# Mutating an antibody Fv against a Rosistilla protein

The target is the polyhydroxyalkanoic acid system protein (PHA_gran_rgn) from Rosistilla.

Target sequence: MPKVNSQVTNTLGKEKAKEKLDYMAERMERDYGDKVKNMQRVWEEDTLTISFEAMGFKIKSLLSVSEDVVDVESQLPLAAMPFKGMVQTRMVDTLQKMLS

Starting Fv, with heavy (H:) and light (L:) chains each numbered sequentially: VH: QVQLVQSGAEVKKPGSSVKVSCKASGGTISDLIISWVRQAPGQGLEWMGWIDHKYGKINYAQKFQGRVIITADESSNTAYMELNSLKSEDTAVYYCAKIRKVTYYNPRPRDILYIDIWGQGTMVTVSS VL: DIVLTQTPLSLPVSLGDQASISCRSSQSLLQSNNKDNLHWYLQKPGQSPKLLIYKVSDRASGVPDRFSGSGSGTDFTLKISRVEAEDLGVYFCSQDDPSGRITFGAGTKLELK

Folding the sequences together gives this model.
């Protein structure tokens, strides 16, 4: 499955960034949970995984939190690759606002 | 890249205590969940308990409740397991191990715990 | 405590054979989140155990795809499609319950005929 990687600067430190990402993920679940299928929020150590199915596509993003950065790996199906740039830009913009 | 290195083999008399150490490298002990598992000669694996030092949480197997003390020391980056009132049936290899925790939210947080890294083991022999 | 019963306790094989190991739990491991907390470890002679499969079917890093795990609820299976010499040893299933307590099966020794 194609992967799109981004990195966002973290000025809040690891623990505060994790709190904010968890809040973001909870809000996404509340706002979009009924509009997509199988929405999941999973924490494994310092990595948050958000996954769901929309219009038959499985979408998965891994956010790995460090003291200075958050690394984002988004797994998009081939059919969604034309939207790669828009998804990446929106995600990076959202994270930049949150982590500053 | 976390590694766990345990203290050396010990020979103990019945009624005494043993304290096995487990030094972590490649990670900070307060960020790890450290479990203790023993294996008597020719036998299977027996879980004794774990410690999650960051959150001050300790979980003991019922069989060992009251006899085992699991601790961690941040300054030496080392976890410890102390087993009291030793008997010959306590003769075993004692492993420390790192637990990996995965938390799913559905509908409430649900943890999945499994061991991803094992120490080399410490042989404890209890004989008179 | 949840009891895990492994069968067989000893499994003699020839190299290249397919092998199948069963783990049965005393109560359902299926949680409200539709996940089963069942894991497999391999202990080779003279070594510490090592993680083989976690969450029923997920292979640990470096574990070849000839190993597969399946099952749900109370019945779980580990399969080896073509046994190699380095696969010999004792296989343990394990579970973690909602309170975080862990139990192991008694083990299945995979050995040459």
């Amino acid at each position: 499955m194609p992967k799109v990687n981004s990195q966002v600067t973290n000025t809040l430190g690891k623990e505060k960034a994790k709190e904010k990402l968890d809040y973001m993920a909870e809000r996404m679940e509340r706002d979009y949970g009924d509009k997509v299928k199988n929405m999941q929020r999973v924490w494994e150590e310092d990595t948050l995984t958000i996954s769901f199915e929309a219009m038959g596509f499985k979408i998965k993003s891994l956010l790995s939190v460090s003291e200075d950065v958050v690394d984002v790996e988004s797994q998009l199906p081939l059919a969604a690759m034309p939207f790669k740039g828009m998804v990446q830009t929106r995600m990076v913009d959202t994270l930049q606002k949150m982590l500053s | 890249q976390v590694q766990l290195v345990q203290s050396g083999a010990e020979v103990k008399k019945p009624g005494s205590s043993v304290k096995v150490s487990c030094k972590a490298s490649g990670g900070t002990i307060s960020d790890l969940i450290i479990s203790w598992v023993r294996q008597a000669p020719g036998q299977g694996l027996e879980w004794m308990g774990w410690i999650d030092h960051k959150y001050g949480k300790i979980n003991y197997a019922q069989k060992f409740q009251g006899r085992v003390i699991i601790t961690a020391d941040e300054s030496s980056n080392t976890a410890y397991m102390e087993l009291n009132s030793l008997k010959s049936e306590d003769t075993a290899v004692y492993y420390c191990a790192k637990i990996r925790k995965v938390t799913y939210y559905n509908p409430r947080p649900r943890d999945i715990l499994y061991i991803d890294i094992w120490g080399q083991g410490t042989m404890v022999t209890v004989s008179s | 405590d949840i009891v895990l019963t492994q069968t067989p306790l000893s499994l003699p094989v020839s190299l290249g054979d397919q092998a199948s190991i069963s783990c049965r739990s005393s109560q359902s491991l299926l949680q409200s989140n539709n996940k089963d907390n069942l894991h497999w470890y391999l202990q080779k002679p003279g070594q510490s155990p090592k993680l083989l499969i976690y969450k029923v079917s997920d292979r640990a890093s470096g574990v070849p795809d000839r190993f597969s795990g399946s099952g749900s609820g109370t019945d779980f299976t580990l399969k080896i499609s073509r046994v190699e010499a380095e696969d010999l040893g004792v296989y343990f299933c394990s579970q973690d319950d909602p309170s975080g307590r862990i139990t192991f099966g008694a083990g299945t020794k995979l050995e040459l005929k």

Every structure and outcome here comes from computation, and none from experiment.

## H:Y105R and L:D96N

Problem: Could H:Y105R with L:D96N tighten the starting design's hold on the target?

Solution: Yes, the predicted hold is far tighter. This design becomes the reference, meaning the best so far.

In CDR-H3, H:R105 keeps the tyrosine's backbone hydrogen bond to R41 and its packing against R41 and W43 (unprefixed residues are the target's). It adds a salt bridge to D22, which plausibly outweighs repulsion from R41. Neighboring H:N106 gains hydrogen bonds to E29 and the M39 backbone. Position L:96 stays clear of the target, though its contribution cannot be separated out.

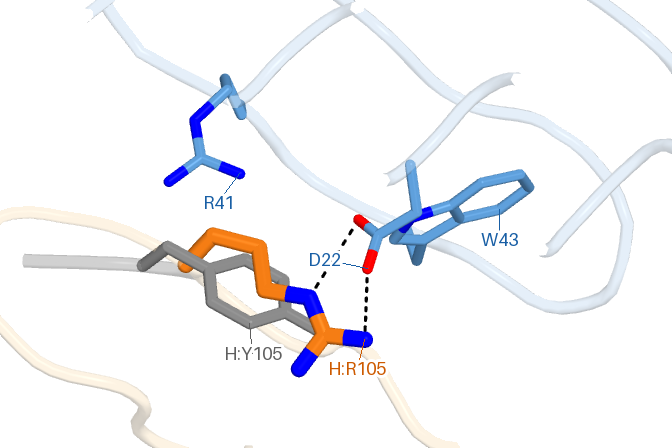
H:Y105R beside D22, R41 and W43, with the old side chain gray, the new one orange and target residues blue. Only one of the repeated predictions is pictured each time, with dashes for its possible hydrogen bonds; a bond that most other predictions lack is treated as absent in the text.

## L:S32N and L:K35P

Problem: Is binding preserved, improved or reduced following L:S32N and L:K35P?

Solution: Predicted binding is reduced, and the reference stays.

Neither CDR-L1 position holds a steady target contact before or after, yet H:R100 stops packing against E44. Proline restricts the backbone, so the effect may travel through loop shape.

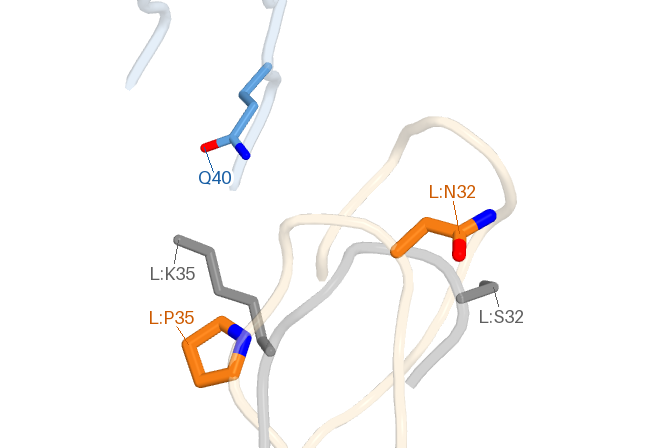
L:K35P and L:S32N, with Q40.

## H:T103I, H:N106S and L:G100N

Problem: Will H:T103I, H:N106S and L:G100N let the binder engage more strongly?

Solution: Yes, more strongly in the model, and all three carry forward.

H:I103 keeps the backbone hydrogen bond to W43 and adds hydrophobic packing there, while H:R105 gives up its own. The smaller H:S106 still bonds to E29 and the R41 backbone, but sheds the asparagine's M39 bond and its packing on E29 and Q40. Position L:100 remains off the interface.

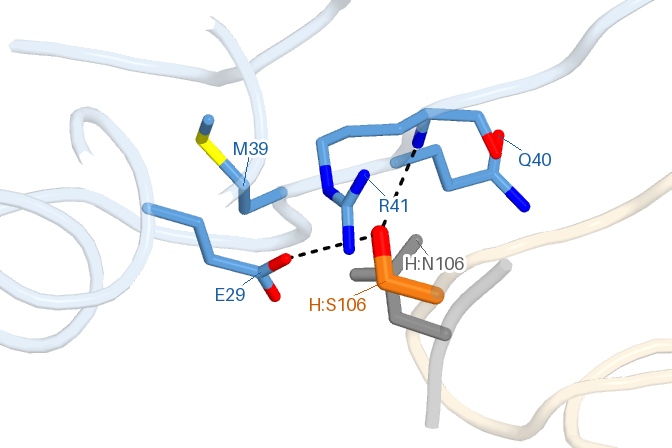
H:N106S with E29, M39, Q40 and R41.

## H:I103T and H:S106N

Problem: Imagine reversing just two of those, with H:I103T and H:S106N. How would affinity compare?

Solution: Predicted affinity is lower than the reference's.

H:N106 recovers its broader contacts, and packing against W43 passes from H:103 back to H:R105. Because L:N100 remains, isoleucine and serine are favored as a pair, although we cannot say which matters more.

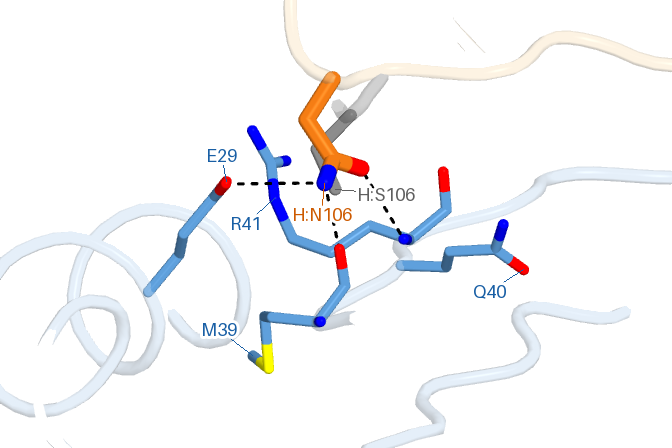
H:S106N with E29, M39, Q40 and R41.

## H:Y55F, H:R100K and H:S106F

Problem: Does the H:Y55F, H:R100K, H:S106F variant retain less affinity than the reference?

Solution: Yes, far less is predicted.

The model cannot place it reliably, so we reason from the reference. Phenylalanine lacks the hydroxyl that H:Y55, in CDR-H2, offers E15 and that H:S106 offers E29. Lysine keeps the charge of H:R100 but may span E44 and E45 less well.

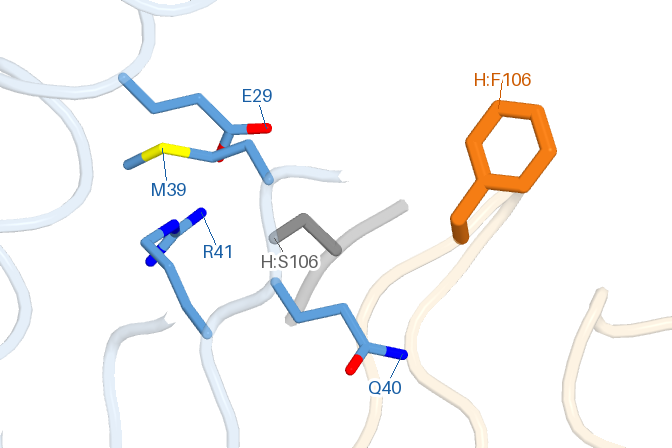
H:S106F overlaid on the reference pose, with E29, M39, Q40 and R41.

## H:D31F and H:S106G

Problem: Could H:D31F with H:S106G give a tighter hold?

Solution: No, the predicted hold is looser.

In CDR-H1, H:D31 only grazes K14, whereas H:F31 packs against E15. However, H:K54 loses its packing on E15 and H:Y55 its hydrogen bond. H:G106 forfeits the bonds to E29 and R41. The new packing apparently fails to repay these losses.

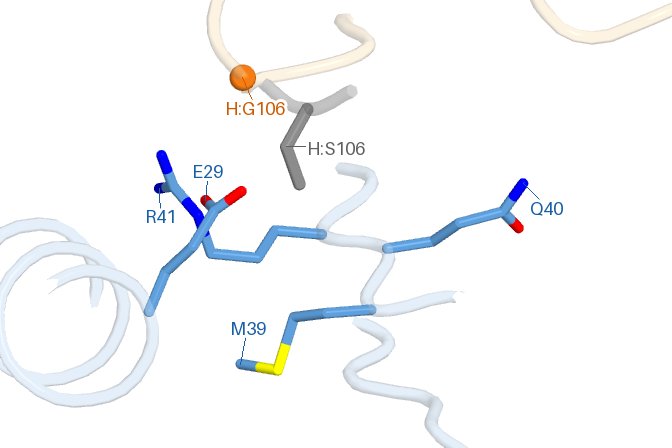
H:S106G with E29, M39, Q40 and R41.

## H:I103V and H:S106R

Problem: Is binding preserved, improved or reduced after H:I103V and H:S106R?

Solution: It is greatly reduced in the prediction.

No dependable pose emerges. Valine shortens the side chain lying against W43. Arginine could in principle pair with E29, but it may be too long for the serine's place, and it brings positive charge toward R41.

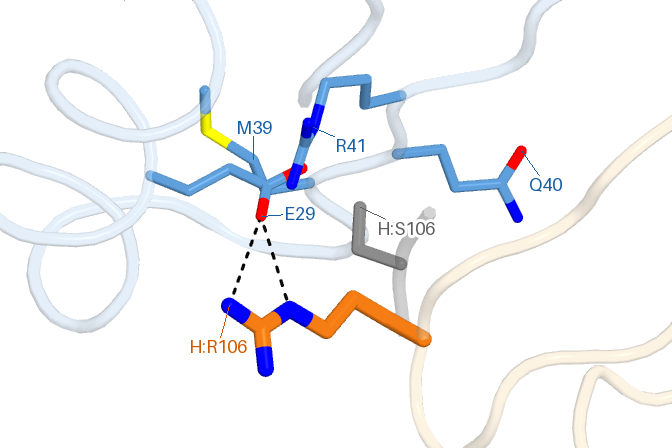
H:S106R with E29, M39, Q40 and R41.

## H:Y104V and H:P107R

Problem: Will H:Y104V and H:P107R strengthen engagement?

Solution: No, modelled engagement is far weaker.

H:V104 still packs against V42, with a smaller side chain. H:P107 brushes M39 and Q40, while arginine finds no steady partner. Farther away, H:K54 and H:Y55 lose contacts with E15. Perhaps the aromatic ring or the rigid proline helps seat the whole binder.

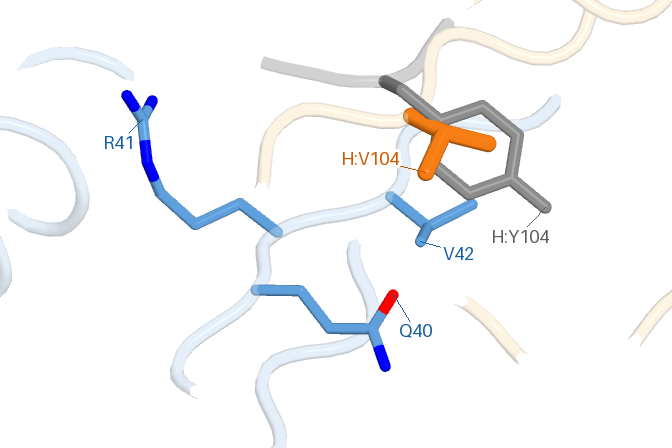
H:Y104V with Q40, R41 and V42.

## H:K98G, H:V102I and H:S106Y

Problem: Suppose a design differs from the reference only by H:K98G, H:V102I and H:S106Y. How would its affinity compare?

Solution: Predicted affinity is far lower.

Its placement is uncertain. Glycine removes a positive charge near E45, isoleucine enlarges the residue resting on E44, and tyrosine puts a bulky ring where serine bonds to E29. Any of these could be responsible.

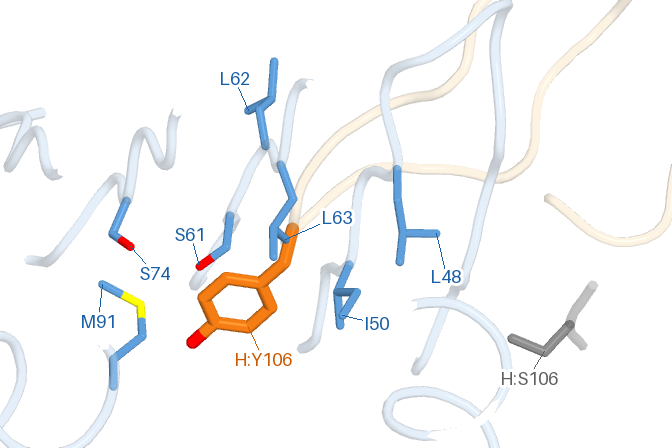
H:S106Y overlaid on the reference pose, with L48, I50, S61, L62, L63, S74 and M91.

## H:R105Q, H:P107L and H:Y114F

Problem: Does the variant with H:R105Q, H:P107L and H:Y114F retain less affinity?

Solution: Yes, it is predicted to retain much less.

The model settles on no clear arrangement. Neutral glutamine cannot form the D22 salt bridge, and phenylalanine cannot make the hydrogen bond from H:Y114 to E44. Leucine also removes proline's constraint beside M39 and Q40.

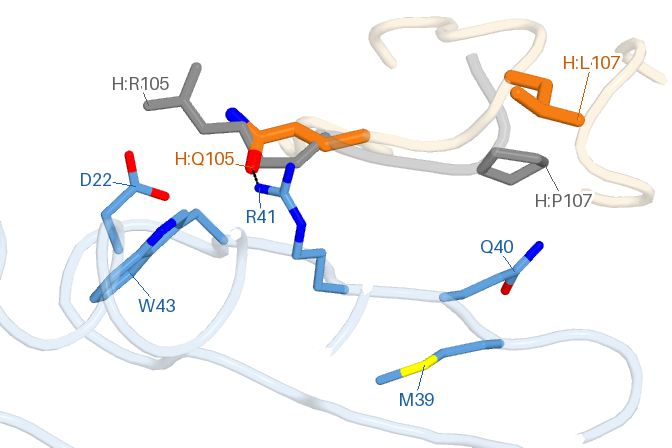
H:R105Q and H:P107L with D22, M39, Q40, R41 and W43.

## H:K54R and H:R100W

Problem: Could H:K54R with H:R100W tighten the hold?

Solution: No, the computed hold is far looser.

There is no trustworthy pose to inspect. H:K54R preserves the charge that pairs with E15, but H:R100W replaces the partner of E44 and E45 with a large neutral ring. That makes tryptophan the likelier cause, though it is not tested alone.

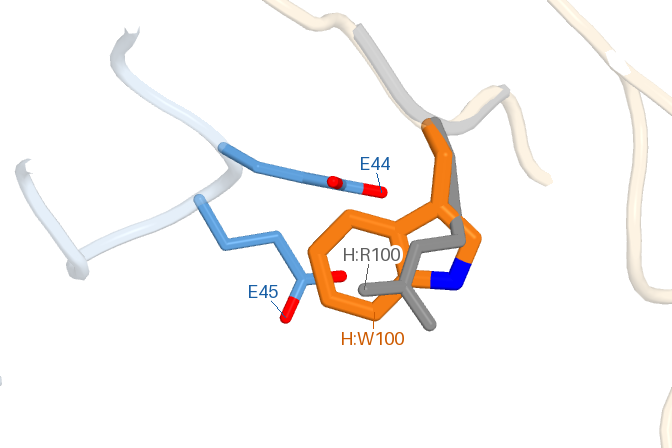
H:R100W overlaid on the reference pose, with E44 and E45.

## H:D31R, H:K98R and H:R105I

Problem: Do H:D31R, H:K98R and H:R105I preserve, improve or reduce binding?

Solution: They sharply reduce predicted binding.

The complex is again unresolved. H:D31R puts positive charge near K14, while H:K98R keeps it near E45. Isoleucine at H:105, like glutamine earlier, cannot pair with D22, which fits a role for that salt bridge.

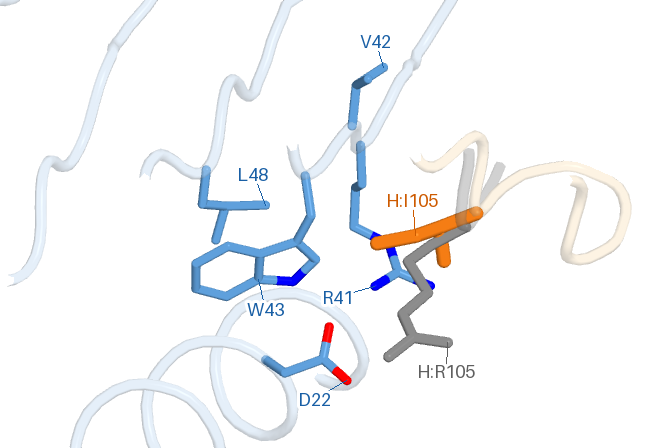
H:R105I overlaid on the reference pose, with D22, R41, V42, W43 and L48.

## H:Y55N, H:S106Q and H:Y114N

Problem: Will H:Y55N, H:S106Q and H:Y114N let the binder engage more strongly?

Solution: No, much less strongly in the model.

The asparagines lose the tyrosines' hydrogen bonds to E15 and E44, probably for lack of reach. H:Q106 still bonds to E29 and packs against it, but drops the R41 backbone bond. H:R100 also loses its salt bridge to E45.

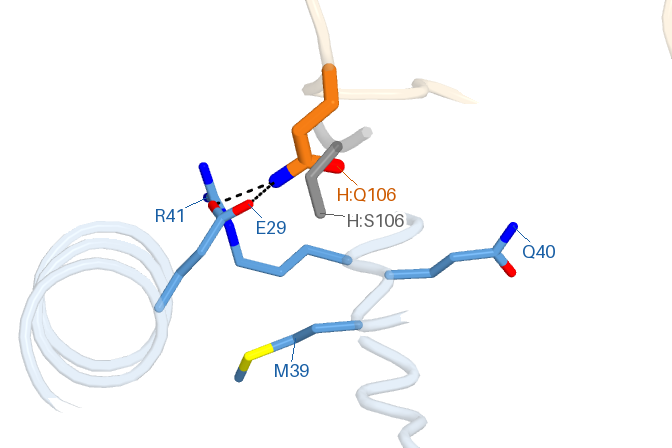
H:S106Q with E29, M39, Q40 and R41.

## H:Y55D and H:P107D

Problem: Picture the reference with only H:Y55D and H:P107D added. How would affinity compare?

Solution: It is predicted to be far lower.

Neither aspartate engages the target. H:D55 replaces a hydrogen-bond donor to E15 with a like charge, and H:D107 gives up proline's light touch on M39 and Q40. H:K54 now lies near the positive K18, and renewed H:R105 packing on W43 evidently does not compensate.

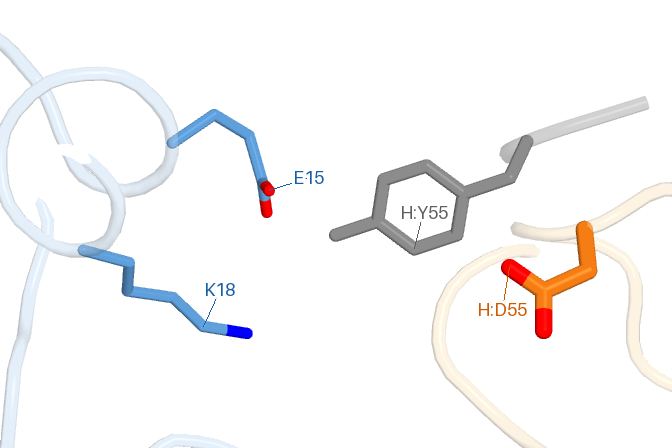
H:Y55D with E15 and K18.

## H:Y55E and H:S106K

Problem: Does the H:Y55E, H:S106K variant retain less affinity?

Solution: Yes, far less by prediction.

H:K106 looks well connected: it forms a salt bridge with E29, bonds to the R41 backbone and packs against E29, M39, Q40 and R41. H:E55, however, loses the bond to E15 and shares its charge. Either that loss dominates, or lysine fits worse than its contacts suggest.

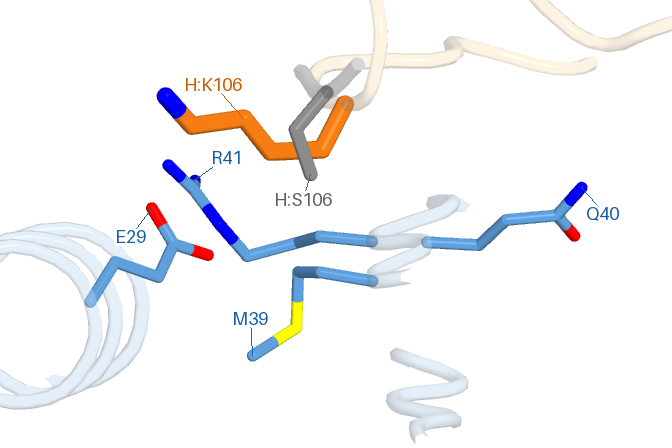
H:S106K with E29, M39, Q40 and R41.

## H:P109R and L:Q31D

Problem: Could H:P109R with L:Q31D give a tighter hold?

Solution: Yes, the predicted hold is tighter, making this the new reference.

Neither position, in CDR-H3 or CDR-L1, steadily touches the target before or after. H:S106 gains packing against R41 and H:K54 moves clear of the like-charged K14, but H:R100 loses its E45 salt bridge and H:I103 its W43 packing. These shifts do not explain the gain.

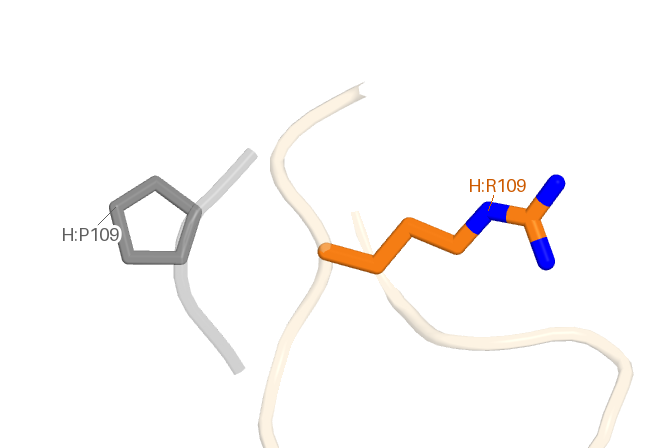
H:P109R with the previous binder overlaid on the new pose, and no target residue near enough to draw.

## H:V102T and H:S106N

Problem: Is binding preserved, improved or reduced following H:V102T and H:S106N?

Solution: Predicted binding is greatly reduced, and the reference stands.

The model finds no convincing pose. Threonine resembles valine in shape but puts a hydroxyl into the packing against E44. Asparagine at H:106 is compatible with a pose in earlier designs, so suspicion falls on threonine or the combination.

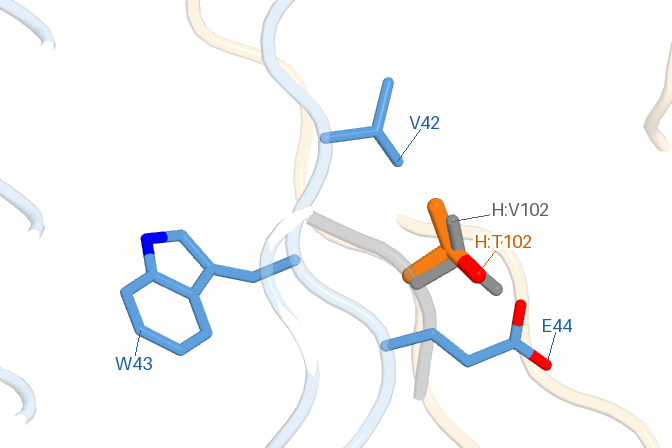
H:V102T overlaid on the reference pose, with V42, W43 and E44.

## What the target wants from a binder

The best design carries H:T103I, H:Y105R, H:N106S, H:P109R, L:Q31D, L:D96N and L:G100N. It has a confidently modelled interface and is predicted to bind far better than the start.

Final sequence: VH: QVQLVQSGAEVKKPGSSVKVSCKASGGTISDLIISWVRQAPGQGLEWMGWIDHKYGKINYAQKFQGRVIITADESSNTAYMELNSLKSEDTAVYYCAKIRKVIYRSPRRRDILYIDIWGQGTMVTVSS VL: DIVLTQTPLSLPVSLGDQASISCRSSQSLLDSNNKDNLHWYLQKPGQSPKLLIYKVSDRASGVPDRFSGSGSGTDFTLKISRVEAEDLGVYFCSQNDPSNRITFGAGTKLELK

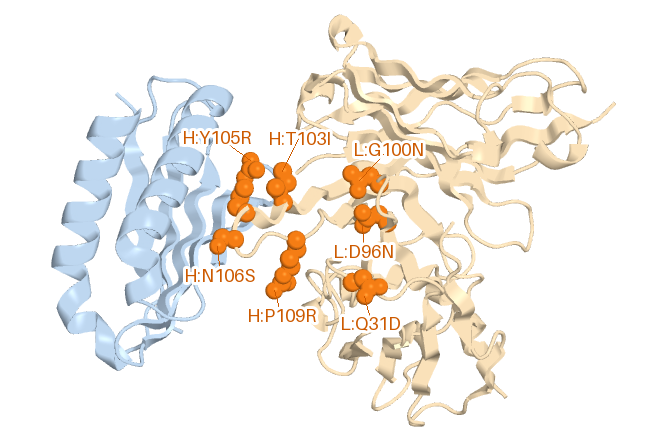
The final complex, with the target pale blue, the binder pale orange and side chains that differ from the start as orange spheres.

The predictions favor a CDR-H3 lying along the target's Q40 to E44 strand, held by backbone hydrogen bonds to R41 and W43. Along it, they favor valine at H:102 against E44, isoleucine at H:103, tyrosine at H:104 against V42, and proline at H:107 against Q40. Arginine at H:105 and a small hydroxyl side chain at H:106 reach the helix residues D22 and E29.

Acidic target residues are met by positive charges or hydrogen-bond donors: H:K54 for E15, H:K98 for E45, and H:R100, H:Y114 and L:K55 for E44. H:D31 pairs with K14. Tyrosine at H:55 also seems worth keeping, although its E15 bond is absent from the final model.

The predictions disfavor removing the charge at H:100 or H:105, placing acids at H:55, or putting glycine or bulky residues at H:106. Since every design changes several residues together, these preferences are inferences. Positions away from the interface deserve care too, as mutating them moves predicted binding in both directions.